The target was a DNA-directed RNA polymerase RBP11-like dimerisation domain-containing protein from Aphidomorpha.

Target sequence: MTELLEDDVNIGPSELDRTFVFEDEGHTLGSLLTYILESFPETDFCAYSIRHPSENKIYLRLKVKNGHTVEDVFKRGFQELNQLLNHVKKTFNKAISTYEDTKATE

Starting minibinder sequence: SPNLPPREHELELHALFASMPPAPRKALYSVMLEIYEDYLDENPGEKPISDEEMAHIHGISVEEFREVAVPVRARMRRKRRRRAAARGAQ

Folding the sequences together gives this model.
């Protein structure tokens, strides 16, 4: 069973401040997820970085206010990102269908 | 105002895009174009929408659209080459 005691002694609570690592991701995920997480009133700080472009990964730091956890806020942020992308996909497909209908009547 | 009756989520999406900084907005456009390119791969008889018409649909200039589209298309070409290599390896 993994214990938090060793990590907690020398750094701030991992439940309030954590850096997530995403392999094979770049500015697309980083900018969108940061934008969503920054919009939450629970968020104290959120930013992403690419430390070594050759690594093809991003580091996203999320710090949240007391009474919340980075895990819960991050899960909600990711869920909202998926909802946003699904909504945008549906709207885009409608725009494509409207365009093709207009082209067909030309 | 658009000629078609607005829907609530379309209005929310337009408001969201208008409020976004350029980087996340361009990220959304790139995601949408990648979805469209996958759609075309799955529907090979479909005639592609031109860059000019795509820009018109999104209410942006052709130049702004191409800033997003060129990198997406390069990424999709690499993705297609990886898919073809994986099929050939099996």

All the structures and binding effects that follow came from computation rather than measurement.

The first binder mutant, p.Ala23Met in helix 2, was predicted to be tolerated, leaving the starting design as the running best. Methionine offered a longer, flexible hydrophobic side chain, but neither version could be placed reliably on the target, so there were no contacts to compare.

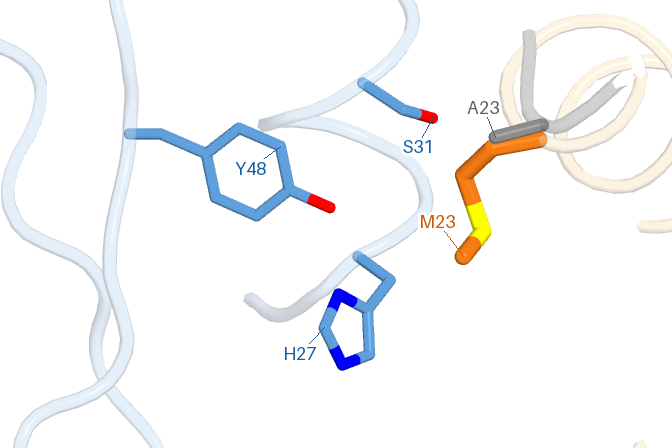
The binder's p.Ala23Met, with the old side chain in gray, the new one in orange, and target His27, Ser31 and Tyr48 in blue. These views use one predicted model apiece and draw its polar contacts as dashes; the text goes by what most predictions agree on, which may be fewer bonds.

Further along helix 2, p.Val31Ser was predicted to be damaging. The binding position remained uncertain, so any reason was a guess: serine is more polar than valine and may have removed useful hydrophobic surface.

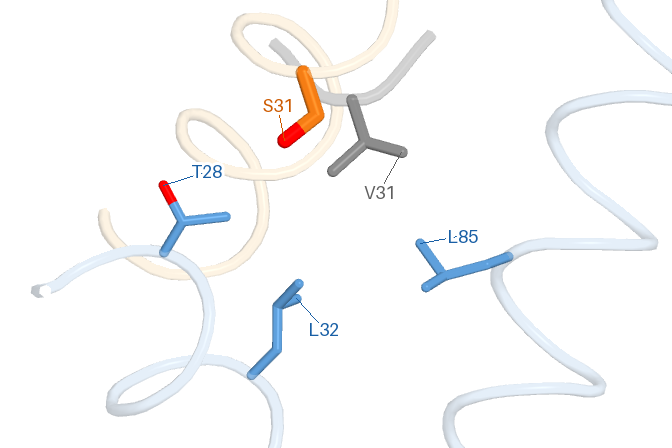
The p.Val31Ser replacement with target Thr28, Leu32 and Leu85.

In helix 1, p.Leu13Ser also came out as damaging in the prediction. No dependable contacts were available to explain it, although serine both buries less surface and supports a helix less well than leucine.

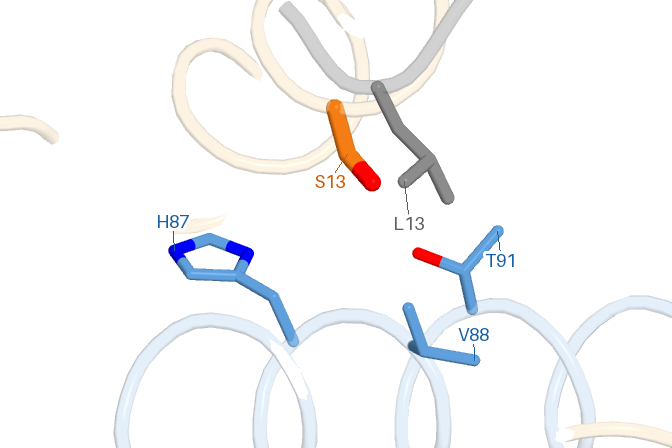
The p.Leu13Ser replacement with target His87, Val88 and Thr91.

Back in helix 2, the prediction for p.Ala27Arg was a damaging one. A long, charged side chain may have been hard to fit where a methyl group had been, but the modelled complex was too uncertain to show this.

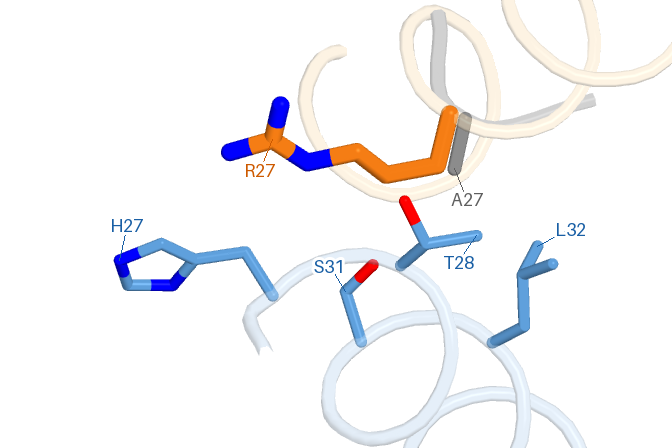
The p.Ala27Arg replacement with target His27, Thr28, Ser31 and Leu32.

One turn earlier, p.Pro24Glu was likewise predicted to be damaging. It exchanged a rigid, nonpolar ring for a flexible acid. Without a settled pose, the effects of shape and charge could not be separated.

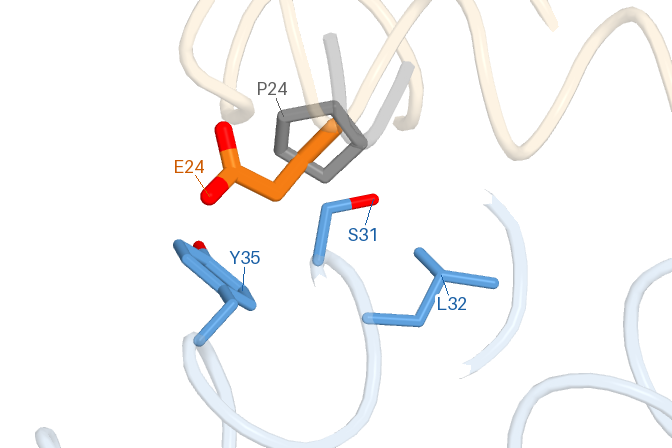
The p.Pro24Glu replacement with target Ser31, Leu32 and Tyr35.

The loop mutant p.Pro21Leu was computed to be damaging too, again with no trustworthy pose. Since leucine kept the position nonpolar, proline's shape or its restraint on the backbone may have mattered.

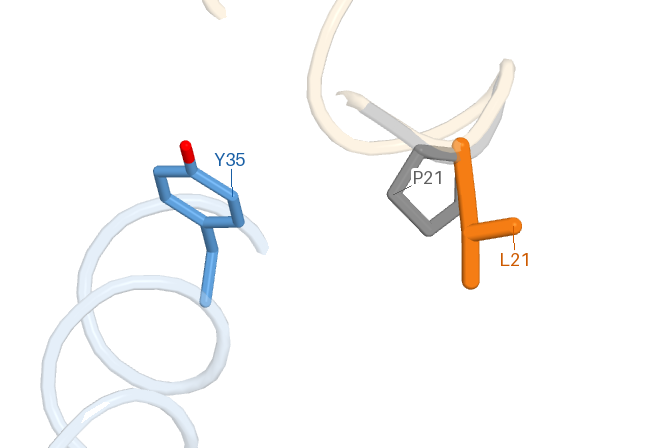
The p.Pro21Leu replacement with target Tyr35.

Next, p.Glu10Gln in helix 1 was predicted to be neutral. Removing the charge at nearly constant size did not resolve where the binder sat, and the starting design remained the running best.

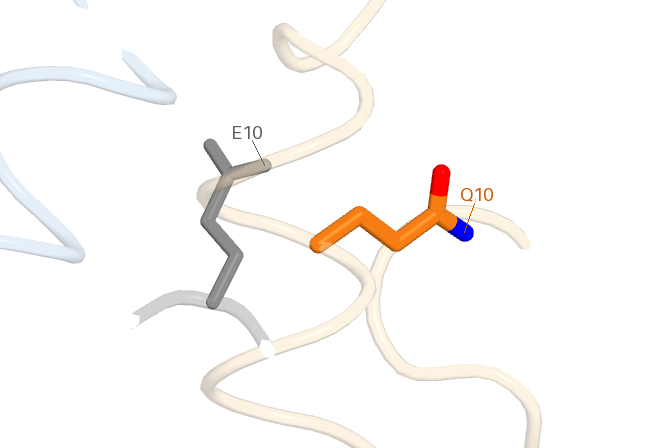
The p.Glu10Gln replacement, with the old binder laid onto the new pose and no target residue near enough to draw.

In helix 3, p.Met54Leu was predicted to be strongly advantageous, and this mutant became the running best. The binder now took up a well-defined position, in which its Leu54 only grazed target Phe92 and Ile96. Such light contact hardly explained so large a gain. Perhaps the branched, less flexible leucine helped organize the binder's own helices.

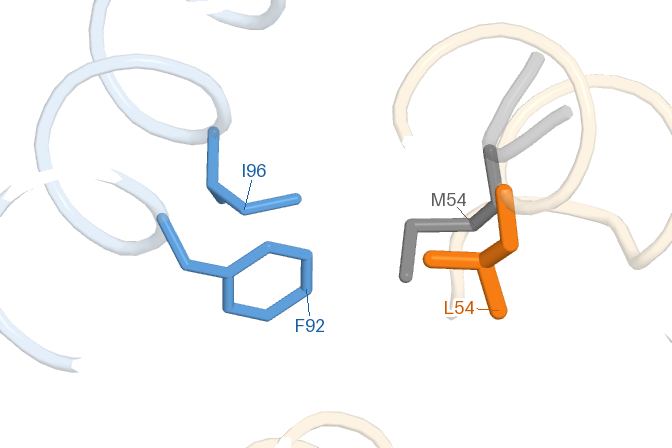
The p.Met54Leu replacement with target Phe92 and Ile96.

On that background, p.Glu12Arg in helix 1 was predicted to be severely damaging. Binder Glu12 had hydrogen-bonded to target His87 and rested against target Thr91. With arginine, the complex could no longer be modelled reliably. The lost bond, the extra length and the reversed charge were all possible causes.

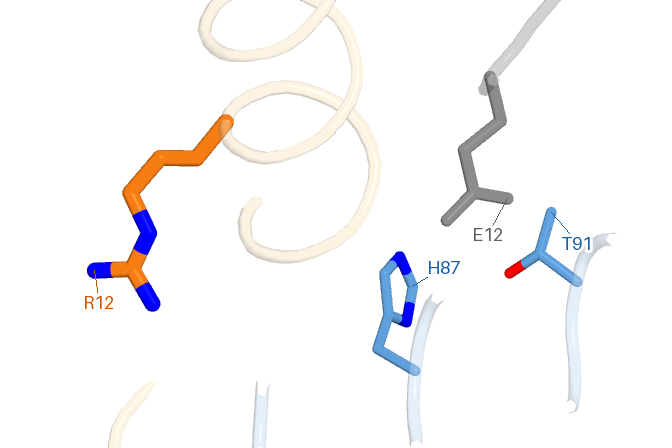
The p.Glu12Arg mutant laid onto the earlier design's pose, with target His87 and Thr91.

The loop replacement p.Ile49Leu emerged from the prediction as highly advantageous and was carried forward. Both side chains lay against target Ile96 and Tyr99, but elsewhere binder Glu53 gained a salt bridge to target Lys103. Moving the side-chain branch away from the backbone may have let the loop and the adjoining helix settle more favorably.

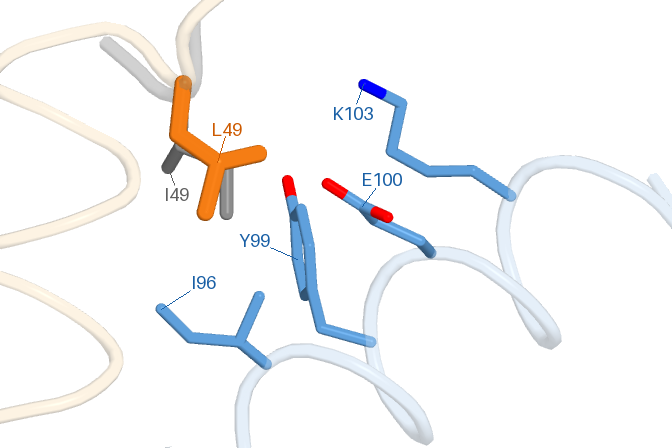
The p.Ile49Leu replacement with target Ile96, Tyr99, Glu100 and Lys103.

Then p.Glu12Arg was tried on the new running best, and once more it was predicted to be severely damaging. As before, a glutamate that engaged target His87 and Thr91 gave way to an arginine with no dependable pose. The improvement around binder Leu49 evidently could not compensate.

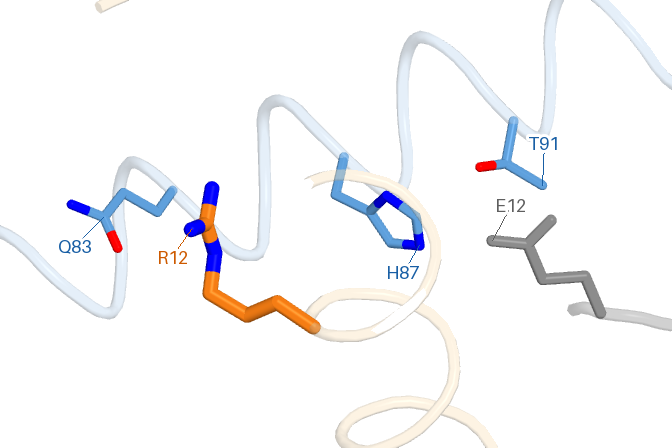
The p.Glu12Arg mutant overlaid on the earlier design's pose, with target Gln83, His87 and Thr91.

In the binder's opening loop, p.Arg7Ser was predicted to be advantageous and joined the running best. Arginine had made no lasting contact with the target, whereas serine tucked against target Thr98, and binder Leu4 now reached target Glu106. The smaller side chain plausibly allowed this loop to lie closer.

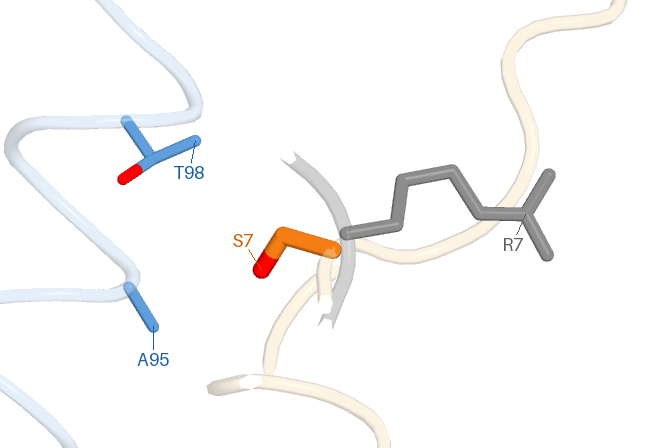
The p.Arg7Ser replacement with target Ala95 and Thr98.

For the loop mutant p.Leu49Arg, the computed effect was very damaging. Arginine kept leucine's contacts with target Ile96 and Tyr99, and added a hydrogen bond to the Ile96 backbone and a salt bridge to target Glu100. Binder Ile57 also met target Ile96. However, binder Leu4 left target Glu106, and binder Glu53 lost a hydrogen bond to target Tyr99. Those losses, or the cost of holding a charge against a hydrophobic patch, may have outweighed the new bonds.

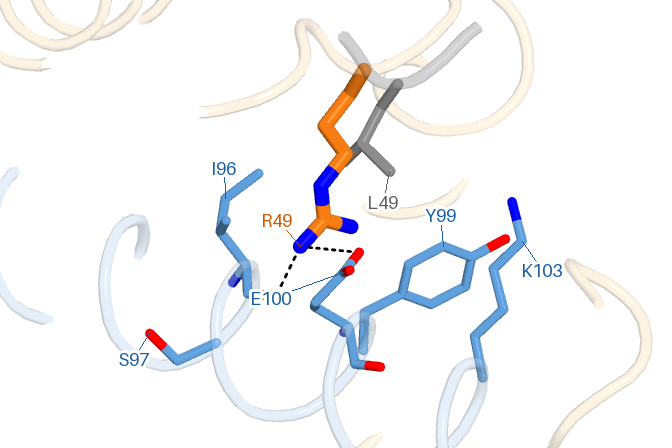
The p.Leu49Arg replacement with target Ile96, Tyr99, Glu100 and Lys103.

In the same loop, p.Glu46Tyr was predicted to be tolerated, and the running best stayed unchanged. Binder Glu46 had sat near target Glu100, another negative charge, while tyrosine leaned on that residue and hydrogen-bonded to it. The chemistry looked more suitable, and the contacts did not explain why no gain followed.

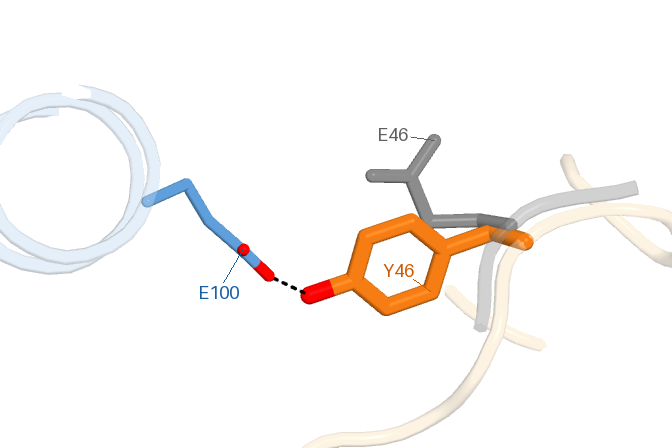
The p.Glu46Tyr replacement with target Glu100.

A double mutant, p.Glu10Met in helix 1 with p.Ile35Val in helix 2, was predicted to be neutral and was not kept. Binder Glu10 had brushed target Ala95 and Tyr99, and methionine brushed only Ala95. Valine preserved isoleucine's contacts with target Lys89 and Phe92. Binder Leu13, Val31 and Ile57 picked up target Val88, Lys89 and Ile96, respectively, while binder Leu49 let go of Ile96. The packing seemed to have shifted without net benefit.

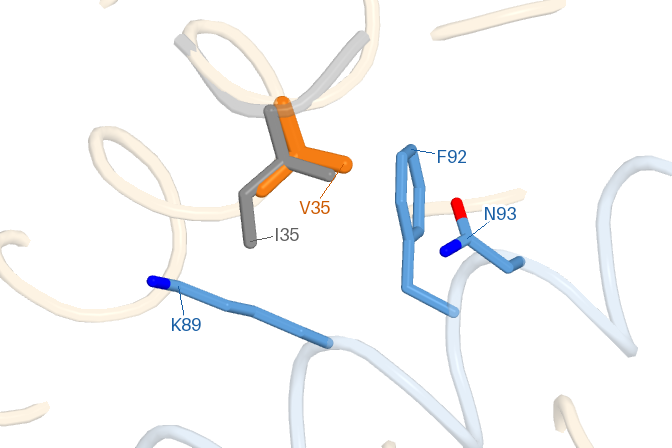
The p.Ile35Val replacement with target Lys89, Phe92 and Asn93.

In helix 1, p.Glu12Ala was predicted to be tolerated, without displacing the running best. Alanine gave up the hydrogen bond to target His87 and only skimmed target Thr91. That bond therefore appeared dispensable, which suggested that arginine's bulk or positive charge had caused the earlier damage.

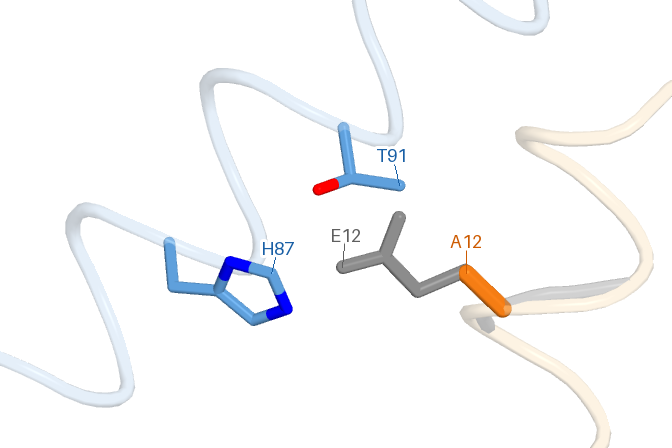
The p.Glu12Ala replacement with target His87 and Thr91.

Combining p.Phe17Ala in helix 1 with p.Glu46Tyr in the loop was predicted to be advantageous, and both were kept. Binder Tyr46 again replaced a like-charge pairing with a hydrogen bond and packing to target Glu100. Neither phenylalanine nor alanine at binder position 17 touched the target consistently. Elsewhere, binder Ile35 gained target Val88 and binder Ile57 gained target Ile96, while binder Leu28, Met32 and Leu49 lost target Leu32, Val88 and Ile96, respectively. Because p.Glu46Tyr alone had been neutral, the gain appeared to need p.Phe17Ala, perhaps through repacking within the binder. Whether it also needed the tyrosine was not tested.

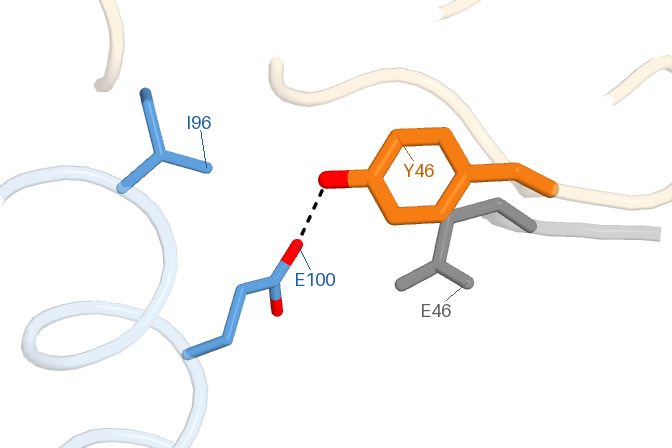
The p.Glu46Tyr replacement in the double mutant, with target Glu100.

That mutant was the best overall and was predicted to be far better than the start. It carried p.Arg7Ser, p.Phe17Ala, p.Glu46Tyr, p.Ile49Leu and p.Met54Leu.

Final sequence: SPNLPPSEHELELHALAASMPPAPRKALYSVMLEIYEDYLDENPGYKPLSDEELAHIHGISVEEFREVAVPVRARMRRKRRRRAAARGAQ

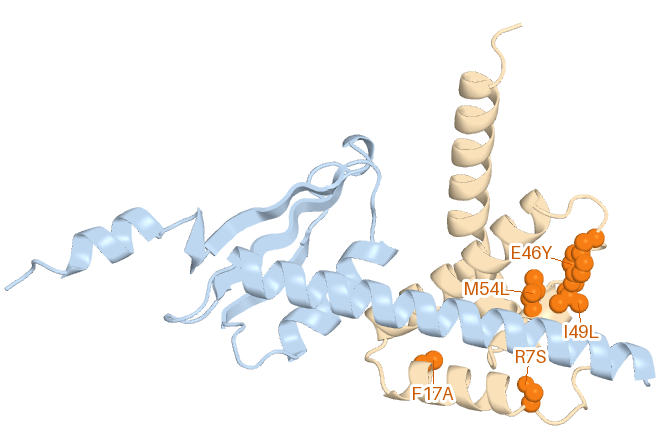
The whole final complex, with the target in pale blue, the binder in pale orange, and side chains that differ from the start as orange spheres.

Overall, the predictions favored a broad hydrophobic face laid along the target's helical surface. Binder Leu13, Leu28, Met32, Ile35, Tyr36 and Ile57 together covered target Val88, Phe92 and Ile96, with binder Leu16 and Val31 on target Leu84 and Leu85. Binder Met20, Pro21, Pro24 and Ala27 covered a second patch formed by target Thr28, Ser31, Leu32 and Tyr35. Around target Tyr99, leucine was the preferred side chain at binder position 49, flanked by polar links from binder Glu53 to target Tyr99 and Lys103, and from binder Tyr46 to target Glu100.

Elsewhere in the binder, the predictions favored a small serine at position 7, leucine at 54 and, alongside Tyr46, alanine at 17, although positions 54 and 17 made little or no target contact. Position 12 accepted glutamate or alanine. The predictions argued against arginine at 12 or 49, even where it formed a salt bridge. On the less certain evidence of the starting design, they also disfavored serine at 13 or 31, arginine at 27, and replacing Pro21 with leucine or Pro24 with glutamate.